Student: This site on a Litoribrevibacter flavodoxin mixes greasy helical side chains with acidic and polar ones. How does a nanobody cover the former while satisfying the latter?
The target: MANITVVYGSVRGNAKTVAETATQLLNTLGHKAELVENPTAALLQSPEMDALLICTSTTGQGDIPQNLVGLYIDIQDKFPMMTNKKAGIIALGDSSYPNFCGAGEKFEELMYELQCGSVSRVTVDATETTQPMADAEPWLKEWATTL
The starting nanobody: QVQLQESGGGLVQAGGSLRLSCAASERLSSFEYMGWFRQGPGKEREFAAAINIASGNTYYADSVKGRFTISRDNDKNTVYLQMNSLKPDDTAVYYCAALPAPSSDPEARRKRRVYWGQGTQVTVSS

Computed backbone of the complex, before any changes:
Amino acid sequence: MANITVVYGSVRGNAKTVAETATQLLNTLGHKAELVENPTAALLQSPEMDALLICTSTTGQGDIPQNLVGLYIDIQDKFPMMTNKKAGIIALGDSSYPNFCGAGEKFEELMYELQCGSVSRVTVDATETTQPMADAEPWLKEWATTL
Amino acid sequence: QVQLQESGGGLVQAGGSLRLSCAASERLSSFEYMGWFRQGPGKEREFAAAINIASGNTYYADSVKGRFTISRDNDKNTVYLQMNSLKPDDTAVYYCAALPAPSSDPEARRKRRVYWGQGTQVTVSS
């Protein structure tokens, strides 16, 4: 059992839906997962948080969705070390665009900079599915076993 | 060291407008993002708006979307926040923030930190 914080960055709402469904699945698997709407960098340093799950889309220019830009900047300011914590990233993208996983890559790099104990990312390609959580679910179940 | 100088805060009635400015001591192209955070009475500092310097794309918190507009003047190394239809809940100290552009050098990247202005008070009376 792990205490899991779930956050999302969404362009068209898909990442929010994925984050909500992922939170429910993690709780069904015996973890304690909470979706946080307005996360702060201080939350990442909480001794009660064991793992962070980031569900994010990427903008058409390869940038971070607007509801995660504040967190991204806040993390760079406070630099919350994630030593012995785990991070998972569900990156939603459209492979018809260059750098279609840019937001996920930026957060993955940031998790390594914070010395996160493990970092894992799955990419869900919008050109291949209308059911992004179904494509992410096998990865999420496996990731949940590592917590 | 980067310095950020905010101006334009003040007292305004609900429904009014203010324009904040943030002048940077460096070229804006040194930054990945510039933007504004705010801290209301008894609240945590929260994100309000940002601009990606390279792309020019703008980003807003839901609470200000449609009422606030972030912009820049590269020649003046300045970022602006136009605040329209102000509400009492917009009362806060507004802080300019600048995130340096990422470096390809991993050591320089690990030292990257946000620069903050001193803050400017915005007070919206009912």

Tutor: Initially, binder Y33, F37, F47, L99 and V114 cover a patch around target V69, Y72 and I73, while polar groups reach target D63, D77 and E109. Numbering is sequential along each chain, not an antibody scheme. All structures and effects here are computed predictions, not measurements.

Student: Is N57->S in the binder's CDR2 good or bad for binding?

Tutor: Good, by prediction, so it is carried forward. Both side chains hydrogen-bond to target Q61. The smaller serine may fit beside that loop more easily, but the contacts don't explain the gain.

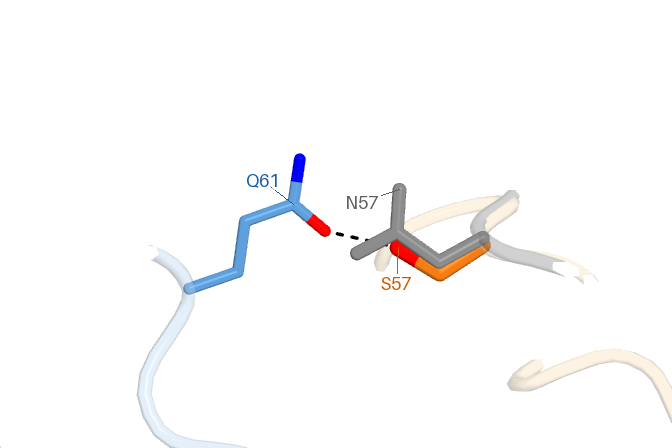
N57->S beside target Q61, with the old side chain gray, the new one orange and target residues blue. Each close-up shows one of several predicted models, with close polar atoms joined by dashes; the text goes by what most predictions agree on, which may be fewer bonds.

Student: How do you rate S55->T, also in CDR2?

Tutor: Neutral, most likely, and it is not kept. Either residue only grazes target Q61, so the added methyl seems to have little to do.

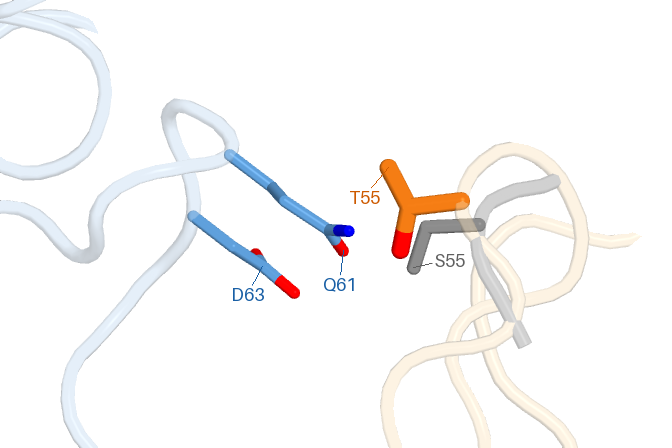
S55->T with target Q61 and D63.

Student: How would a candidate with V114->L in CDR3 fare?

Tutor: Likely worse than the best design so far. Leucine lies against target I73, Q76 and D77 as valine does, but binder F47 loses touch with target V69. The longer side chain may nudge the interface out of place.

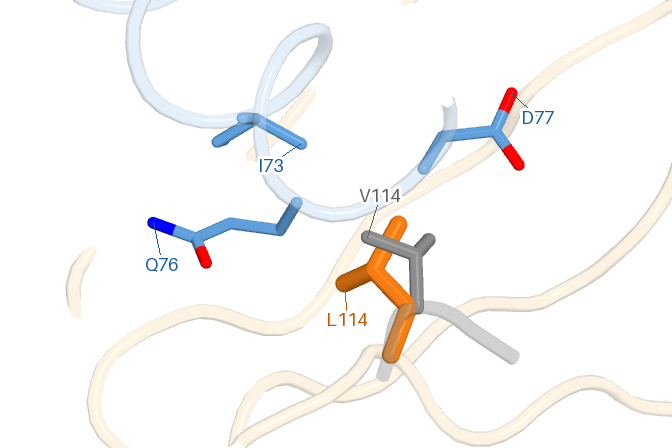
V114->L with target I73, Q76 and D77.

Student: True or false: N52->G + S57->V in CDR2 loosens binding.

Tutor: False; predicted binding is roughly equal, and neither stays. Glycine gives up the hydrogen bond to target D63, valine trades the one to target Q61 for packing, and binder V114 leaves target I73. New contacts may compensate: binder E32 bonds to target Y72, and binder Y33 rests against target D63.

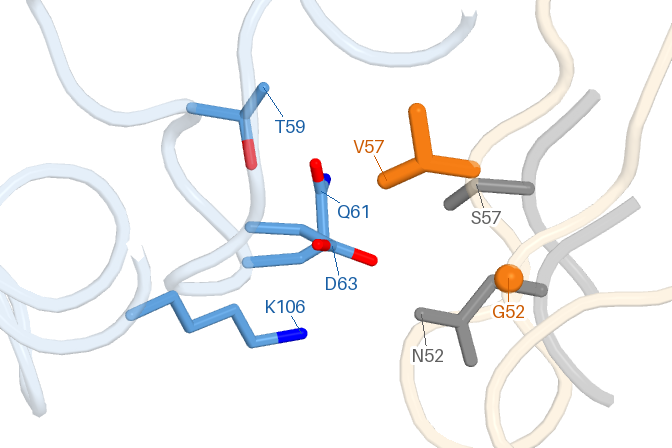
N52->G + S57->V with target T59, Q61, D63 and K106.

Student: Would L99->Y + R112->N in CDR3 strengthen binding?

Tutor: No, it is predicted to weaken greatly, with no reliable placement on the target. Beforehand, the leucine sits against target Y72 and Q76, which the arginine merely brushes. Tyrosine may be too bulky there, though either replacement could be responsible.

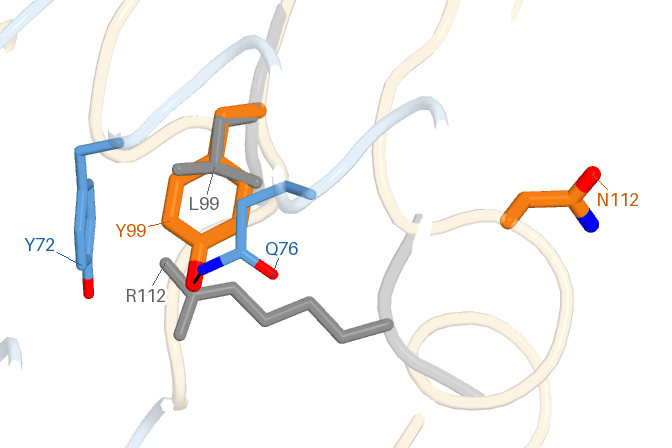
L99->Y + R112->N with target Y72 and Q76.

Student: Is S57->N + V114->H tighter or looser than the best design so far?

Tutor: Far looser, by prediction, and no dependable complex emerges. Asparagine already bonds to target Q61 in the starting design, so suspicion falls mainly on histidine. Its polar ring probably suits valine's spot against target I73 poorly.

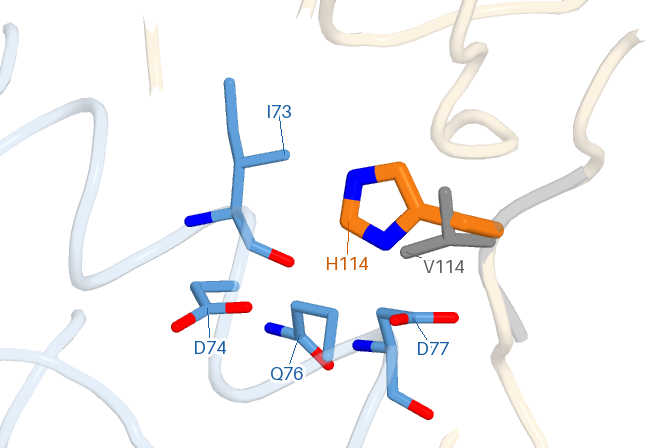
V114->H with target I73, D74, Q76 and D77.

Student: Good or bad: P106->R + K111->R in CDR3?

Tutor: Good, in the model, and both are kept. Neither old residue holds a steady contact, nor does the new binder R106. Binder R111, however, hydrogen-bonds to the backbone of target D77 and lies against target F79. Its flat, hydrogen-donating tip suits both jobs, though this pair doesn't isolate its effect.

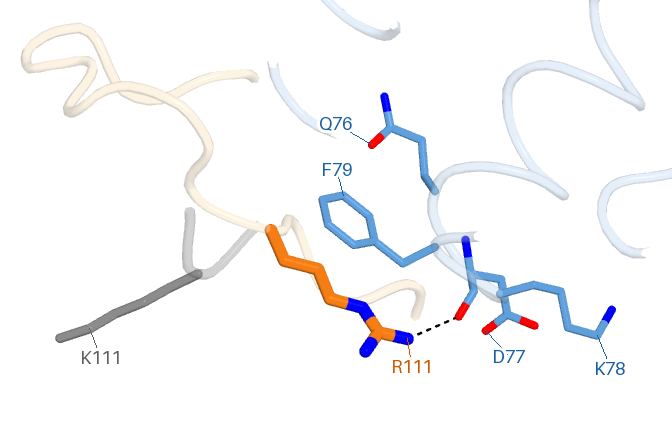
K111->R with target Q76, D77, K78 and F79.

Student: How do you rate T58->P in CDR2 + E107->K in CDR3?

Tutor: Beneficial, most likely, and both join the best design so far. Contacts don't explain it: binder position 58 just skims target Q66 either way, and 107 has no lasting partner. Proline might stiffen its loop, or lysine might complement the acidic surface.

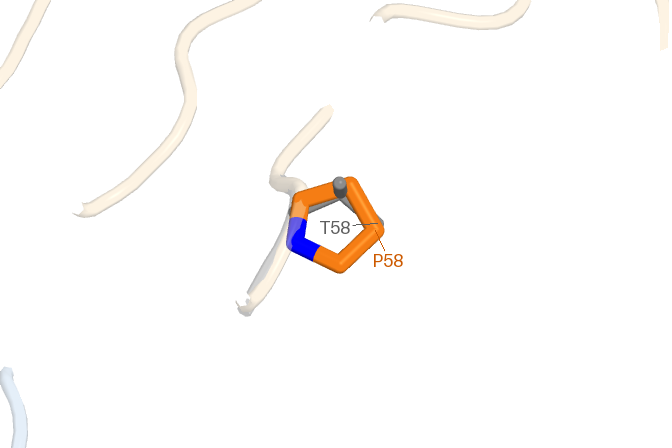
T58->P, with no target residue close enough to draw.

Student: How would the binder fare with Y33->M in CDR1 + Y59->R in CDR2?

Tutor: Likely worse. Both tyrosines hydrogen-bond to target D63 and pack against target V69. Methionine keeps V69 but loses D63 and target Y72 and I73. Arginine gains a salt bridge to D63 and hydrogen bonds to target T59 and the target I64 backbone, which apparently cannot make up for the lost rings.

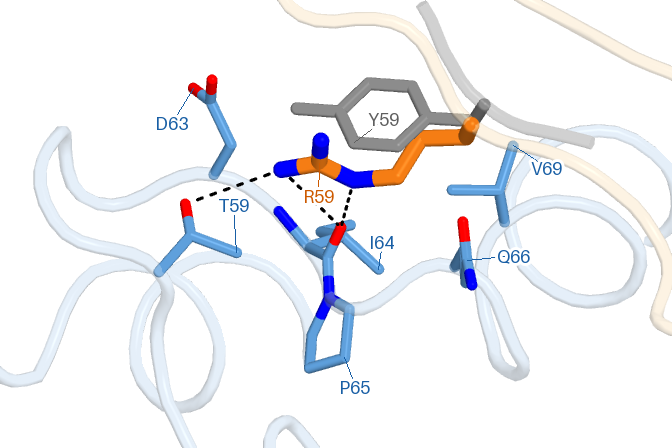
Y59->R with target T59, D63, I64, P65, Q66 and V69.

Student: True or false: R106->E in CDR3 makes the binder hold less tightly.

Tutor: False; modelled binding is about equal, and arginine stays. In the best design so far it forms a salt bridge with target E109, whereas glutamate finds no steady partner. That bridge seems dispensable, which hints that binder R111 supplies the earlier gain.

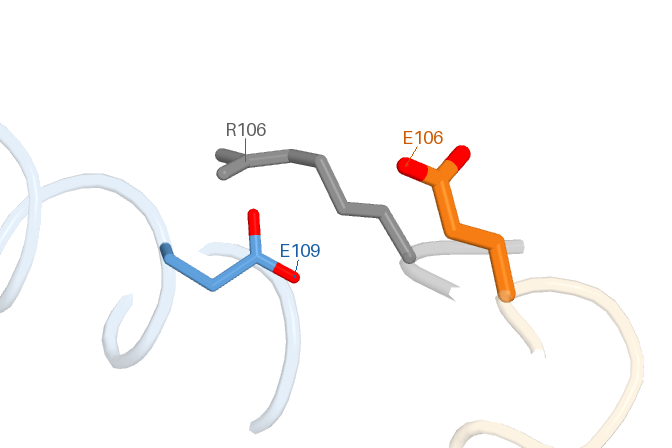
R106->E with target E109.

Student: Would N52->D + S55->T make binding stronger?

Tutor: No, it is expected to become much weaker. Threonine still only grazes target Q61, and is neutral alone in the earlier candidate. Aspartate, though, turns a hydrogen bond with target D63 into a meeting of negative charges, and binder R45 loses its salt bridge to target D77. Since glycine is tolerated at 52 alongside S57->V, repulsion probably matters more than the missing bond.

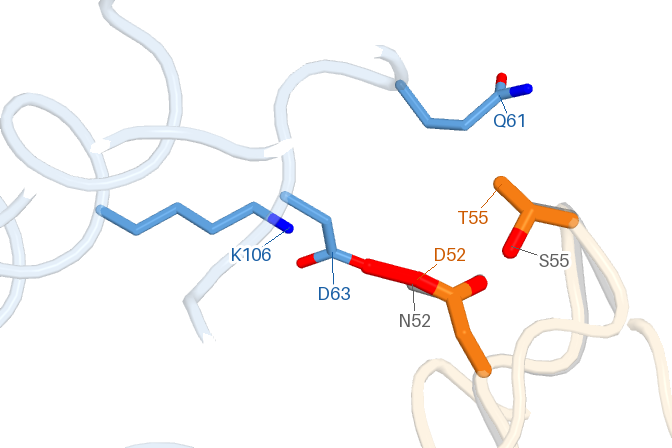
N52->D + S55->T with target Q61, D63 and K106.

Student: Is Y59->Q + L99->P tighter or looser?

Tutor: Looser, by prediction. Glutamine reaches the target I64 backbone but abandons target D63, and binder Y60 loses its backbone hydrogen bond to target Q66. Proline touches target I73 instead of Y72 and Q76. Both replacements give up original contacts, so the cost cannot be assigned to one.

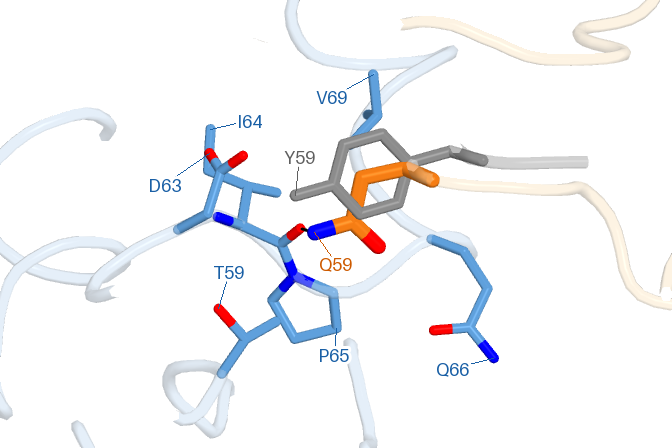
Y59->Q with target T59, D63, I64, P65, Q66 and V69.

Student: Is Y33->H good or bad for binding?

Tutor: Bad, and by a large predicted margin. Histidine preserves the hydrogen bond to target D63 but none of the packing against target V69, Y72 and I73. Binder E32 also ends up near the like charge of D63. This single replacement suggests that tyrosine's hydrophobic coverage is needed along with its hydrogen bond.

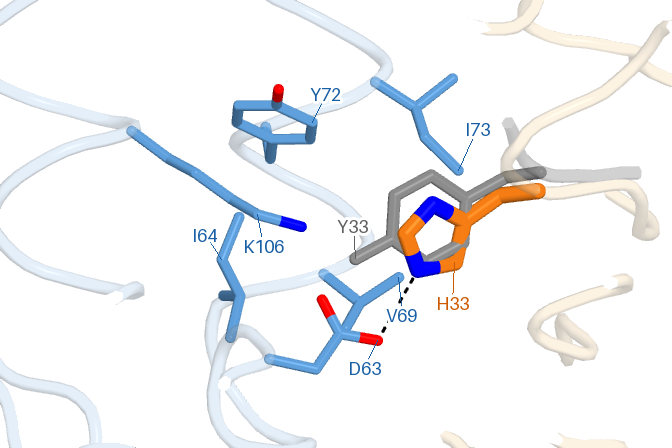
Y33->H with target D63, I64, V69, Y72, I73 and K106.

Student: How do you rate S57->N + R111->K?

Tutor: Harmful, most likely. Serine and asparagine both make only glancing contact with target Q61 here. Lysine still meets target F79 but lacks arginine's bond to the target D77 backbone. That fits a useful role for binder R111, although undoing the favorable serine may contribute too.

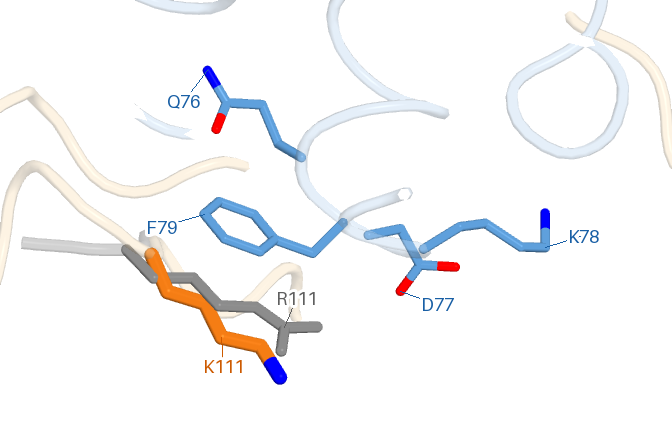
R111->K with target Q76, D77, K78 and F79.

Student: How would a candidate with L99->F + R109->L in CDR3 fare?

Tutor: Likely far worse. Phenylalanine keeps target Q76 but loses target Y72, while leucine at 109 forfeits the salt bridge to target E109 and scarcely reaches target E113. Binder R111 and R112 also lose their hydrogen bonds to target D77 and Y72. The loop may be displaced, but neither replacement is tested alone.

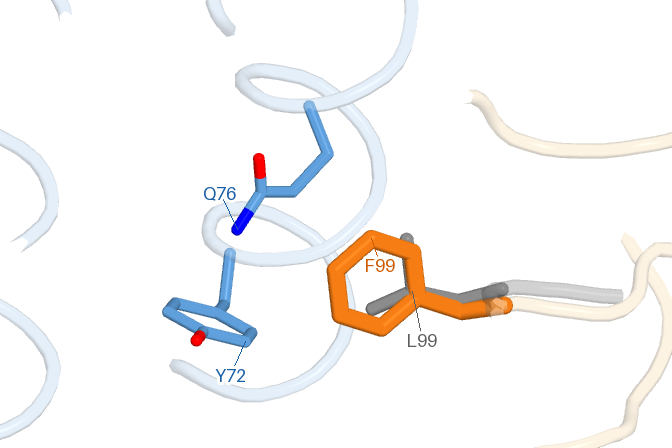
L99->F with target Y72 and Q76.

Student: Which design comes out best overall?

Tutor: The one carrying N57->S + T58->P + P106->R + E107->K + K111->R. It is predicted to bind far better than the start, with a confidently modelled interface.
Its sequence: QVQLQESGGGLVQAGGSLRLSCAASERLSSFEYMGWFRQGPGKEREFAAAINIASGSPYYADSVKGRFTISRDNDKNTVYLQMNSLKPDDTAVYYCAALPAPSSDRKARRRRRVYWGQGTQVTVSS

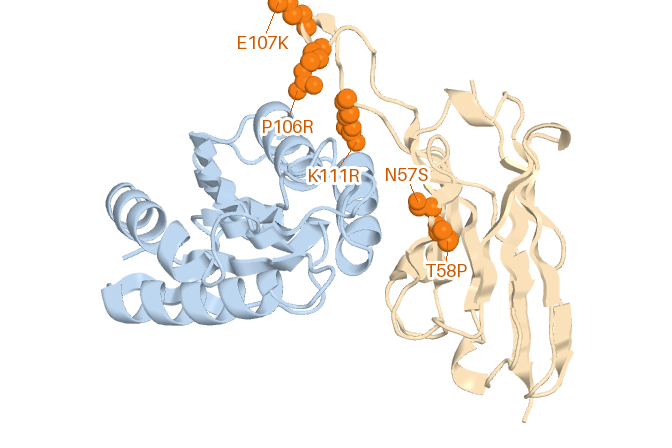
The whole final complex, with the target pale blue, the binder pale orange and side chains that differ from the start as orange spheres.

Student: So what does this target want from a binder?

Tutor: The predictions favor close hydrophobic coverage of target V69, Y72 and I73: tyrosine at binder 33, leucine at 99 and compact valine at 114, supported by framework F37 and F47. Around target D63 they favor neutral hydrogen-bond donors, namely binder Y33, N52 and Y59, with serine nearby at 57. Toward target D77, F79 and E109 they favor arginines at binder 111 and 109, with framework R45 and W116 also engaging D77. Binder P58 and K107 help as a pair for unclear reasons, while 55 and 106 look tolerant.

They disfavor a negative charge at binder 52, losing the tyrosine at 33 and enlarging 114. Every candidate replacing binder Y59 or L99 also fares worse, though always with a second replacement that may share the blame.